Antibody Fv design against a Chitinophaga helix-turn-helix protein

The target was a helix-turn-helix protein from Chitinophaga, possibly one domain of it. Its site combined helical surface with neighboring loops.

Target sequence: MAGKKSEKLDQEYYKRLGKRIKDLRISAGYKNADFFAYDHGIGRSQYSEYERGKDMRLSTLRKLAVAHGITVDVLLKGLA

Starting Fv: VH: EVQLVQSGPELKKPGASVKVSCKASGYTFTSFPINWVRQAPGQGLEWMGWIDTYTGEPTYADDFKGRFVFSLDTSVSTAYLQISSLKAEDTAVYYCERGIHASNWGQGTLVTVSS VL: DIQVTQSPSSLSASVGDRVTITCITSTDIDDMLNWYQQKPGKVPKLLISGADELRPGVPSRFSGSGSGTDFTLTISSLQPEDVATYYCLQLDDLPFTFGQGTKVEIK

Folding the sequences together gives this model.
Amino acid sequence: MAGKKSEKLDQEYYKRLGKRIKDLRISAGYKNADFFAYDHGIGRSQYSEYERGKDMRLSTLRKLAVAHGITVDVLLKGLA
Amino acid sequence: EVQLVQSGPELKKPGASVKVSCKASGYTFTSFPINWVRQAPGQGLEWMGWIDTYTGEPTYADDFKGRFVFSLDTSVSTAYLQISSLKAEDTAVYYCERGIHASNWGQGTLVTVSS
Amino acid sequence: DIQVTQSPSSLSASVGDRVTITCITSTDIDDMLNWYQQKPGKVPKLLISGADELRPGVPSRFSGSGSGTDFTLTISSLQPEDVATYYCLQLDDLPFTFGQGTKVEIK
């Protein structure tokens, strides 16, 4: 029971991050997520999954921060 | 202002090598891949491949696997195209392009290969 | 490789004419197609991304449409400065492939 509740809380955090990343993409002028993925060297299906709340490696998170010209701490601010 | 400034024209003999540079400014160089596009005289555009400027990993179209090498020097925000064992059919203008959607083109570099 | 067939190869039209250029792809590429303009002696310029998204600074007489395998670039009223070769590029699968180009001239 505790382990399943913890997994659910983690998934909710990942979905909030995914929404943040999607909002940042749209603000950067990318209606099409695939073009954002191409323009920043991320796999199309992987990037689409990150926007939907898939957990990602720290290296991917850093790459997304670089793509938006921010630091990782700024990218994650307020999500907890 | 985003700018891609390429090195000047090259005149080479068959069998030689050439290295074309593409210096970027006006944005964070490692945030966008660099595409390379070839245009032979009087011909259309041909996508050669791209290099991920964050990881340095190149991707080549099949026709460009071998003698064509993409590389970077991120300390000077520059991408390179090296062509070895030059052939007459390598005569072309070579363009660098930042991105696909947020697209900016270099001015092109004419490489002429003749005896 | 995804083949891209562009038509016509060339055309000649009068100022003010409606011009239509087509690209047909060998597989369904959804909307993953860009249109480029290359004026004589100049570098290529992205006009339209993702089949129909007009890029900033591109005149509104240019438009794109289509999805799947059939795509169209339209110039609603041809101007003298539109003399160029136009290329489409499919972006659905590697290697990315250009159409062979359409040369547009003024009569």
């Amino acid at each position: 029971m505790a382990g399943k509740k913890s997994e659910k809380l983690d998934q909710e955090y990942y979905k909030r991050l995914g929404k943040r990343i999607k909002d940042l993409r749209i603000s950067a002028g990318y209606k099409n997520a695939d073009f954002f993925a191409y323009d920043h060297g991320i796999g199309r299906s992987q990037y689409s999954e990150y926007e939907r709340g898939k957990d990602m490696r720290l290296s991917t998170l850093r790459k997304l921060a670089v793509a938006h010209g921010i630091t990782v701490d700024v990218l994650l601010k307020g999500l907890a | 202002e985003v700018q891609l400034v390429q090195s000047g024209p090259e005149l080479k003999k068959p069998g030689a090598s050439v290295k074309v540079s593409c210096k970027a400014s006006g944005y964070t160089f490692t945030s966008f891949p660099i595409n390379w596009v070839r245009q032979a005289p009087g011909q259309g555009l041909e996508w050669m491949g791209w290099i991920d400027t964050y990881t340095g990993e190149p991707t080549y179209a099949d026709d460009f696997k071998g003698r064509f090498v993409f590389s970077l020097d991120t300390s000077v925000s520059t991408a390179y195209l090296q062509i070895s064992s030059l052939k007459a059919e390598d005569t072309a203008v070579y363009y660098c392009e930042r991105g696909i959607h947020a697209s900016n083109w270099g001015q092109g570099t004419l490489v002429t290969v003749s005896s | 490789d995804i083949q891209v067939t562009q038509s016509p190869s060339s055309l000649s039209a009068s100022v003010g004419d409606r011009v239509t250029i087509t690209c047909i792809t060998s597989t369904d590429i959804d909307d993953m197609l860009n249109w480029y303009q290359q004026k004589p002696g100049k570098v290529p310029k992205l006009l339209i991304s993702g089949a129909d998204e007009l890029r900033p600074g591109v005149p509104s007489r240019f438009s794109g449409s289509g999805s799947g395998t059939d795509f169209t670039l339209t110039i609603s009223s041809l101007q003298p400065e539109d003399v160029a070769t136009y290329y489409c590029l499919q972006l659905d699968d590697l290697p990315f492939t250009f159409g062979q180009g359409t040369k547009v001239e003024i009569k």

The site included an aromatic and acidic stretch around F35, Y38 and D39, loop residues G29 to N32, and the basic residues R44, R62 and K63. Binder residues carry H: or L: for the heavy or light chain, target residues have no prefix, and numbering is sequential along each chain. All structures and binding effects here were computed, not measured.

Round 1. Replacing H with Q at position H:101 (CDR-H3) and M with H at position L:32 (CDR-L1) was predicted to be tolerated, ranking level with the start, which remained the running best. Glutamine reproduced the histidine's hydrogen bonds to the G29 backbone and D39, and its packing on Y30 and F35. L:H32 gave up packing on Y38 but hydrogen-bonded to D34 and R44, apparently an even trade.

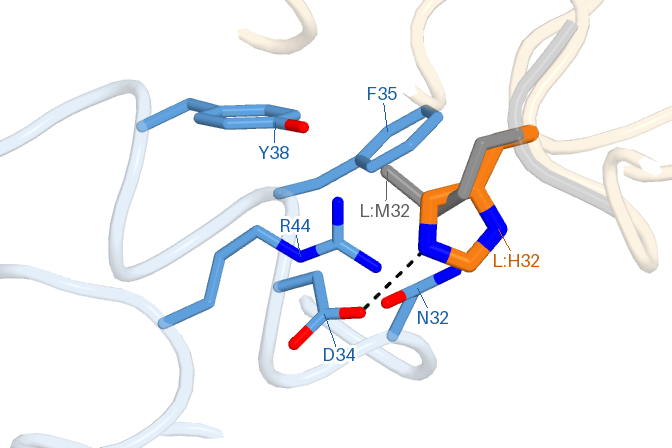
M to H at L:32 near D34, F35, Y38 and R44, with the old side chain gray, the new one orange and target residues blue. The close-ups each come from a single predicted structure, whose polar contacts are dashed; the text follows the consensus of the predictions, so the two can differ.

Round 2. The calculation strongly disfavored E to V at position L:53 (CDR-L2) with F to L at position L:96 (CDR-L3). L:E53 had only grazed G29 and K31, and valine made no lasting contact. L:F96 had packed on Y38, which leucine scarcely reached. Losing that aromatic pairing was a plausible cause, though neither replacement was tested alone.

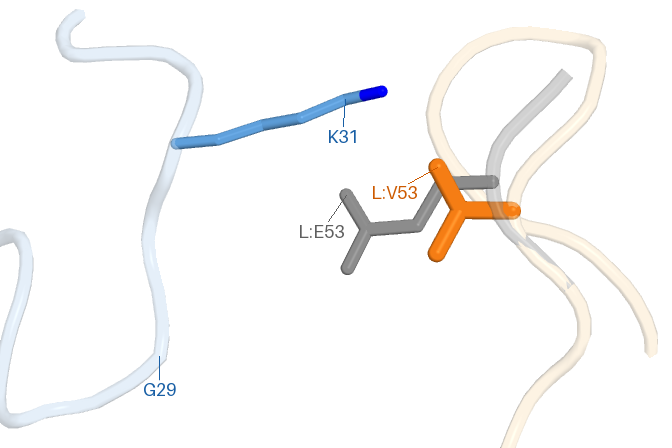
E to V at L:53, with G29 and K31.

Round 3. H to G at position H:101 together with L to R at position L:91 (CDR-L3) ranked far lower. The complex could not be modelled with confidence, so the new contacts were unknown. Both original residues had packed on F35, and removing one side chain while charging the other may have disrupted that enclosure.

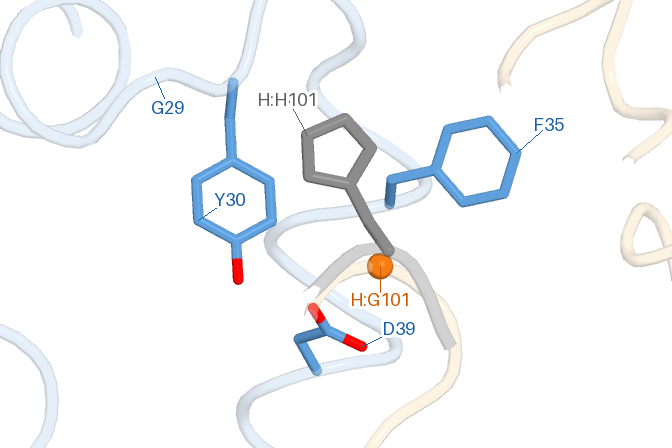
H to G at H:101, laid onto the earlier pose, with G29, Y30, F35 and D39.

Round 4. On its own, L to I at position L:91 was predicted to be severely damaging. Isoleucine still packed on F35, but the backbone hydrogen bond to Y38 passed to neighboring L:D92. Branching close to the main chain may have shifted the loop.

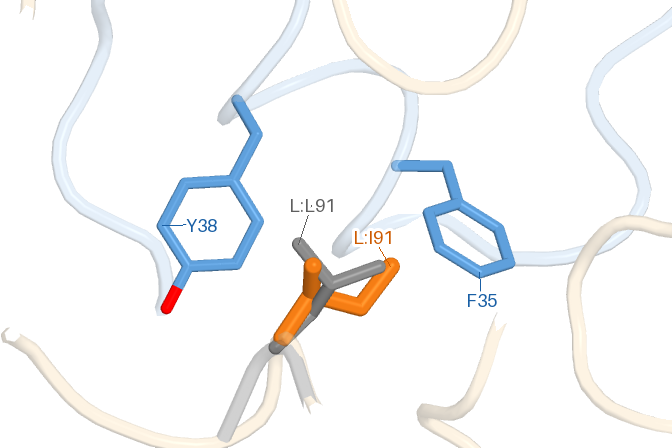
L to I at L:91, with F35 and Y38.

Round 5. S to A at position H:31 (CDR-H1) with Y to F at position H:54 (CDR-H2) ranked higher and became the running best. Alanine kept the backbone hydrogen bond to H40 and the packing on V66. H:Y54 had rested on K63, whereas phenylalanine also covered R62 and V66, and H:P33 gained contact with H40. Each replacement removed a hydroxyl, which probably suited the nonpolar surface of valine and the arginine and lysine stems, but their contributions were not separated.

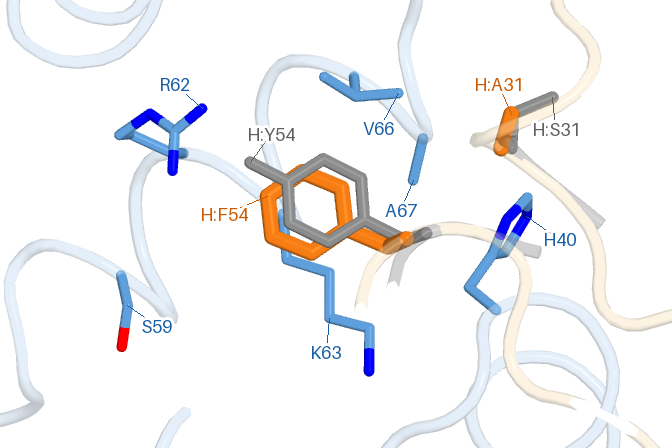
S to A at H:31 and Y to F at H:54, with H40, R62, K63 and V66.

Round 6. L to I at position L:91, now made on the new running best, was far inferior by the score. The Y38 hydrogen bond again moved to L:D92, and L:N34 also lost its packing on F35. The heavy-chain replacements had not made isoleucine acceptable.

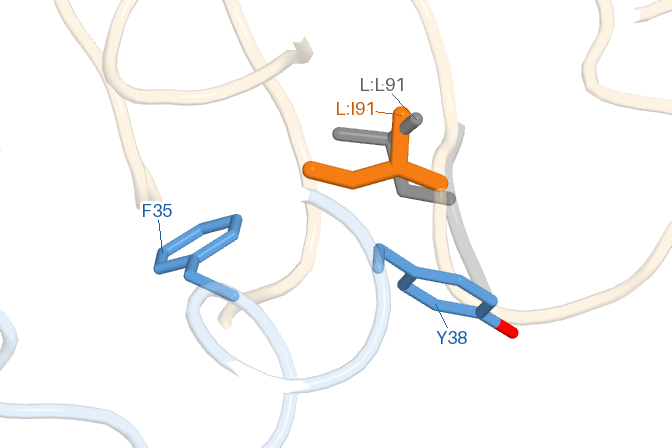
L to I at L:91, with F35 and Y38.

Round 7. L to K at position L:91 was heavily disfavored by the calculation. Lysine lay against F35 but likewise ceded the Y38 bond to L:D92, while H:I100 and L:N34 came away from F35. Since lysine is unbranched, branching alone could not explain this position's sensitivity. Leucine's particular shape seemed to hold the backbone in place.

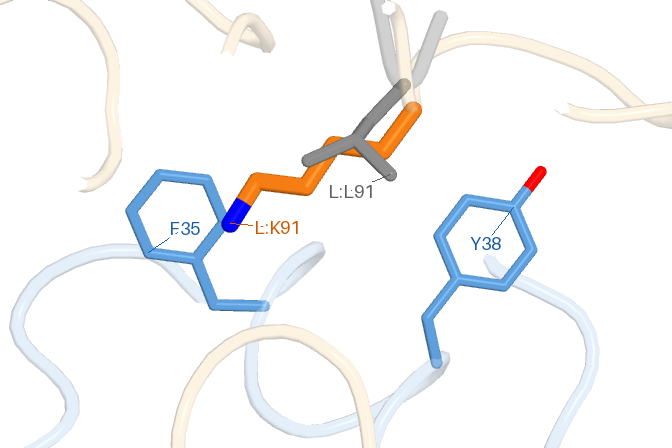
L to K at L:91, with F35 and Y38.

Round 8. D to R at position L:31 (CDR-L1) with F to Y at position L:96 ranked lower. Arginine lost the aspartate's hydrogen bond to N32, and tyrosine only brushed Y38. Elsewhere, H:H101 lost its bond to G29 and L:N34 its packing on F35. The added hydroxyl may have fitted poorly beside Y38, although the arginine could also have been responsible.

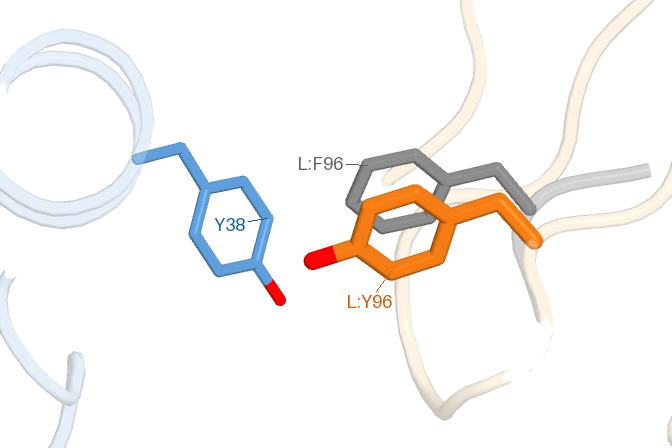
F to Y at L:96, with Y38.

Round 9. P to N at position H:33 (CDR-H1) was predicted to be advantageous and was carried into the running best. Proline had packed on D39, H40 and G41. Asparagine stayed against D39, hydrogen-bonded to the Y38 backbone and formed a main-chain hydrogen bond with D39. Proline has no backbone NH to donate, so satisfying the target's backbone here probably outweighed the lost packing, including that of H:I100 and L:N34 on F35.

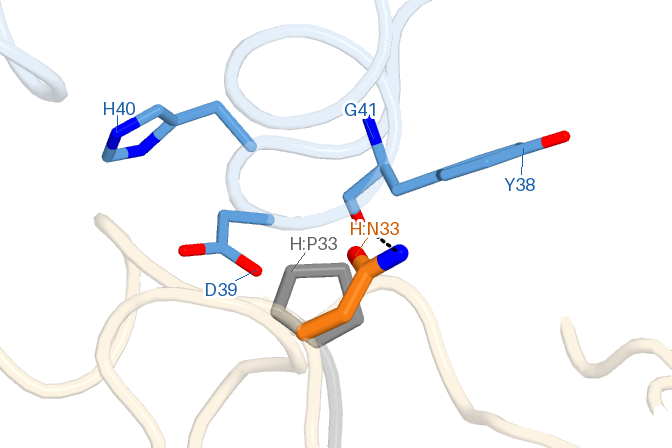
P to N at H:33, with Y38, D39, H40 and G41.

Round 10. Combining F to R at position H:32 (CDR-H1) with D to Y at position L:31 gave a far lower rank. H:F32 had packed on D39 and H40. Arginine hydrogen-bonded to H40 and the A67 backbone but left D39, while H:A102 lost its bond to D39 and H:I100 its packing on Y38. L:Y31 lost the aspartate's by then faint contact with N32. The new bonds seemed poor compensation for disturbing the surroundings of D39.

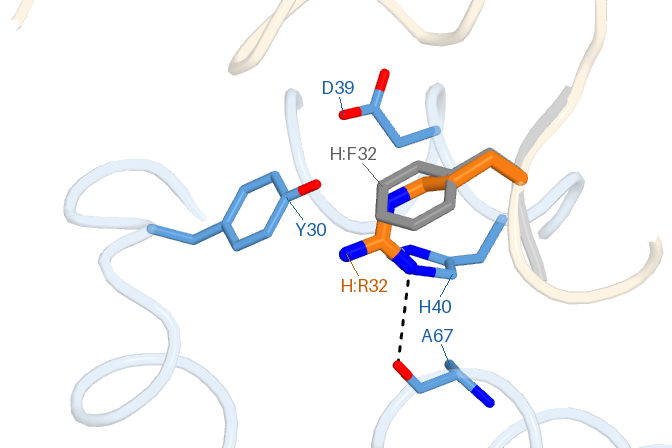
F to R at H:32, with Y30, D39, H40 and A67.

Round 11. A to P at position H:102 (CDR-H3) was inferior by the score. Alanine's backbone had hydrogen-bonded to D39, whereas proline only skimmed Y30 and D39. The missing NH was the likely cost, and a new backbone bond from H:H101 to Y30 did not make up for it.

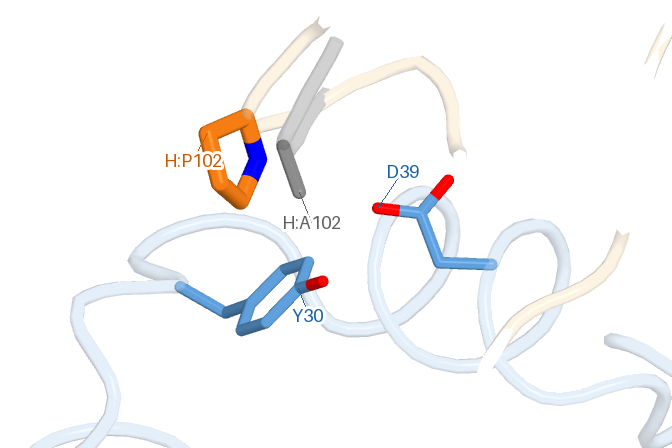
A to P at H:102, with Y30 and D39.

Round 12. H to R at position H:101 with N to F at position L:34 (CDR-L1) left the rank essentially unchanged, and neither was kept. Arginine preserved the histidine's contacts, as glutamine had. L:F34 packed on F35, which asparagine had hardly reached, but L:L91 lost contact with F35, and H:I100 and L:M32 with Y38. The larger ring apparently redistributed packing without improving it.

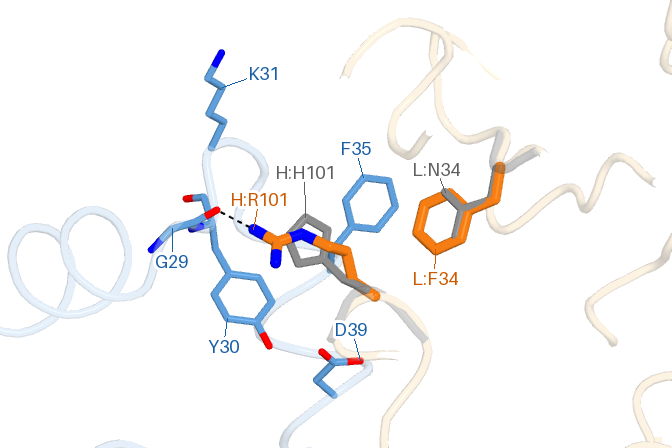
H to R at H:101 and N to F at L:34, with G29, Y30, F35 and D39.

Round 13. The calculation disfavored F to P at position H:54. Coverage of R62, K63 and V66 shrank to K63 alone, suggesting that this patch rewarded a broad nonpolar side chain.

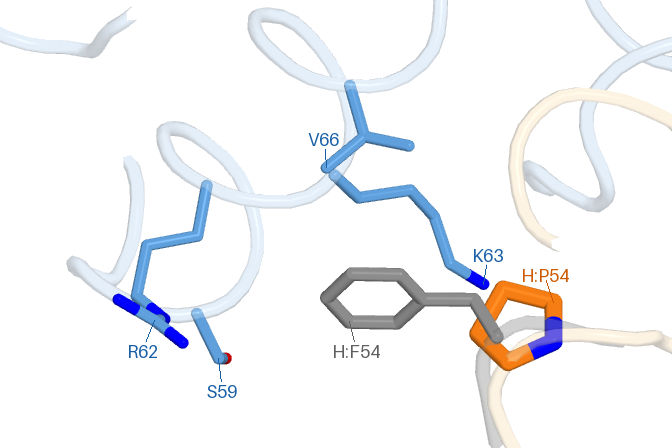
F to P at H:54, with R62, K63 and V66.

Round 14. I to R at position H:100 (CDR-H3) was predicted to be damaging. The backbone bond to D39 survived, but packing moved from Y38 to F35. Although L:D31 regained its bond to N32 and L:N34 its contact with F35, a long charged side chain seemed less suited to these rings than compact isoleucine.

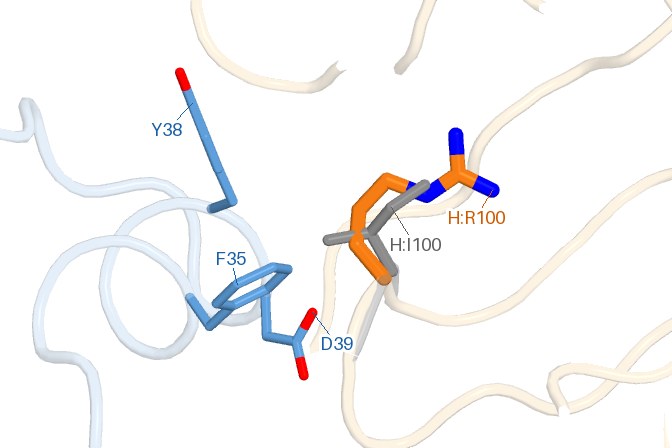
I to R at H:100, with F35, Y38 and D39.

Round 15. F to D at position H:54 with G to Y at position H:99 (CDR-H3) ranked far lower. Aspartate touched only K63 and formed no salt bridge despite its basic neighbors. Tyrosine, like glycine, merely grazed D39, yet the backbone bonds from H:A102 to D39 and from L:L91 to Y38 disappeared. Lost packing at H:54 and crowding at H:99 may both have contributed.

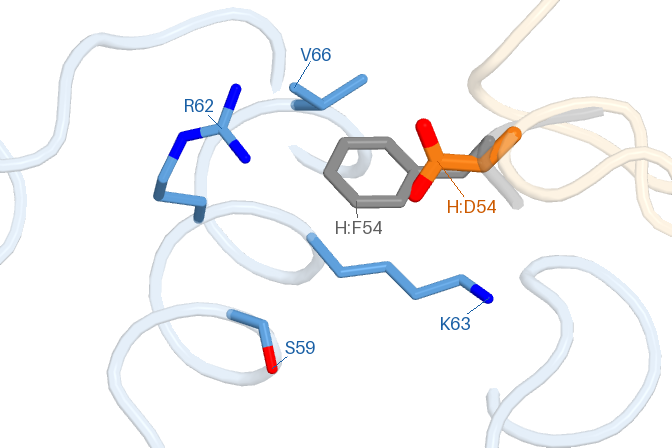
F to D at H:54, with R62, K63 and V66.

Round 16. D to N at position L:31 was predicted to be tolerated, with no gain, and was not kept. Both side chains made only marginal contact with N32, so the charge appeared to matter little.

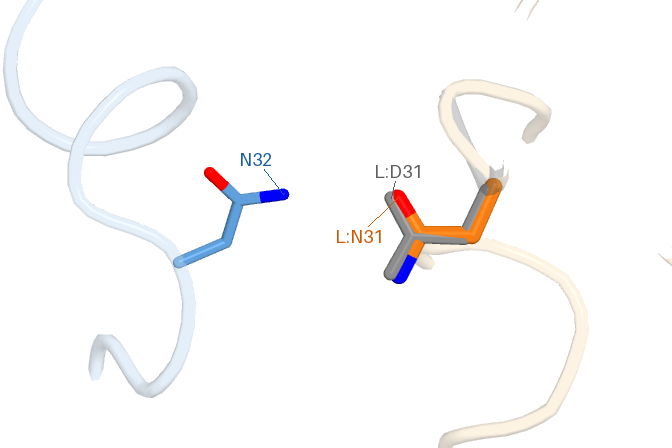
D to N at L:31, with N32.

Round 17. D to L at position L:92 (CDR-L3) was about equal by the score, and the running best stood. Leucine lost the salt bridge with R44 but kept the backbone bond to it and added one to Y38, while L:M32 slipped off Y38. The salt bridge therefore seemed dispensable.

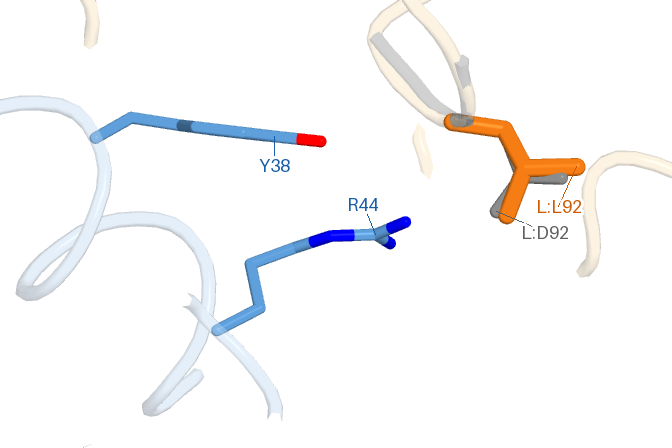
D to L at L:92, with Y38 and R44.

The overall best was the design from round 9, carrying S to A at position H:31, P to N at position H:33 and Y to F at position H:54. It ranked far higher than the start, and its interface was predicted with confidence.

Final Fv: VH: EVQLVQSGPELKKPGASVKVSCKASGYTFTAFNINWVRQAPGQGLEWMGWIDTFTGEPTYADDFKGRFVFSLDTSVSTAYLQISSLKAEDTAVYYCERGIHASNWGQGTLVTVSS VL: DIQVTQSPSSLSASVGDRVTITCITSTDIDDMLNWYQQKPGKVPKLLISGADELRPGVPSRFSGSGSGTDFTLTISSLQPEDVATYYCLQLDDLPFTFGQGTKVEIK

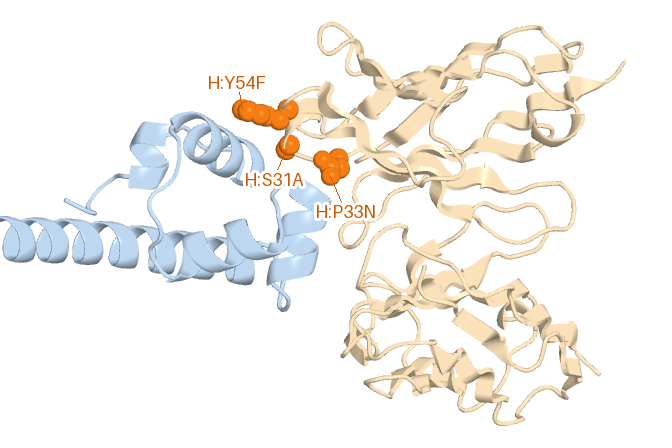
The whole final complex, with the target pale blue, the binder pale orange and side chains that differ from the start as orange spheres.

The predictions favored an interface centered on F35, Y38 and D39. The aromatic rings were best served by leucine at L:91, with its backbone bond to Y38, and by isoleucine at H:100, alongside L:M32, H:W50 and L:F96. D39 drew backbone hydrogen bonds from H:100 through H:102 and from asparagine at H:33, with H:F32 packed beside it. The R62, K63 and V66 patch favored phenylalanine at H:54, with H:A31 nearby and H:D52 pairing with K63. There was latitude for glutamine or arginine at H:101, asparagine at L:31 and leucine at L:92. The calculation argued against isoleucine or lysine at L:91, arginine at H:100, and proline at H:54 or H:102. Paired replacements also cautioned, less conclusively, against changing H:F32, H:G99 or L:F96, removing the side chain at H:101, or placing aspartate at H:54.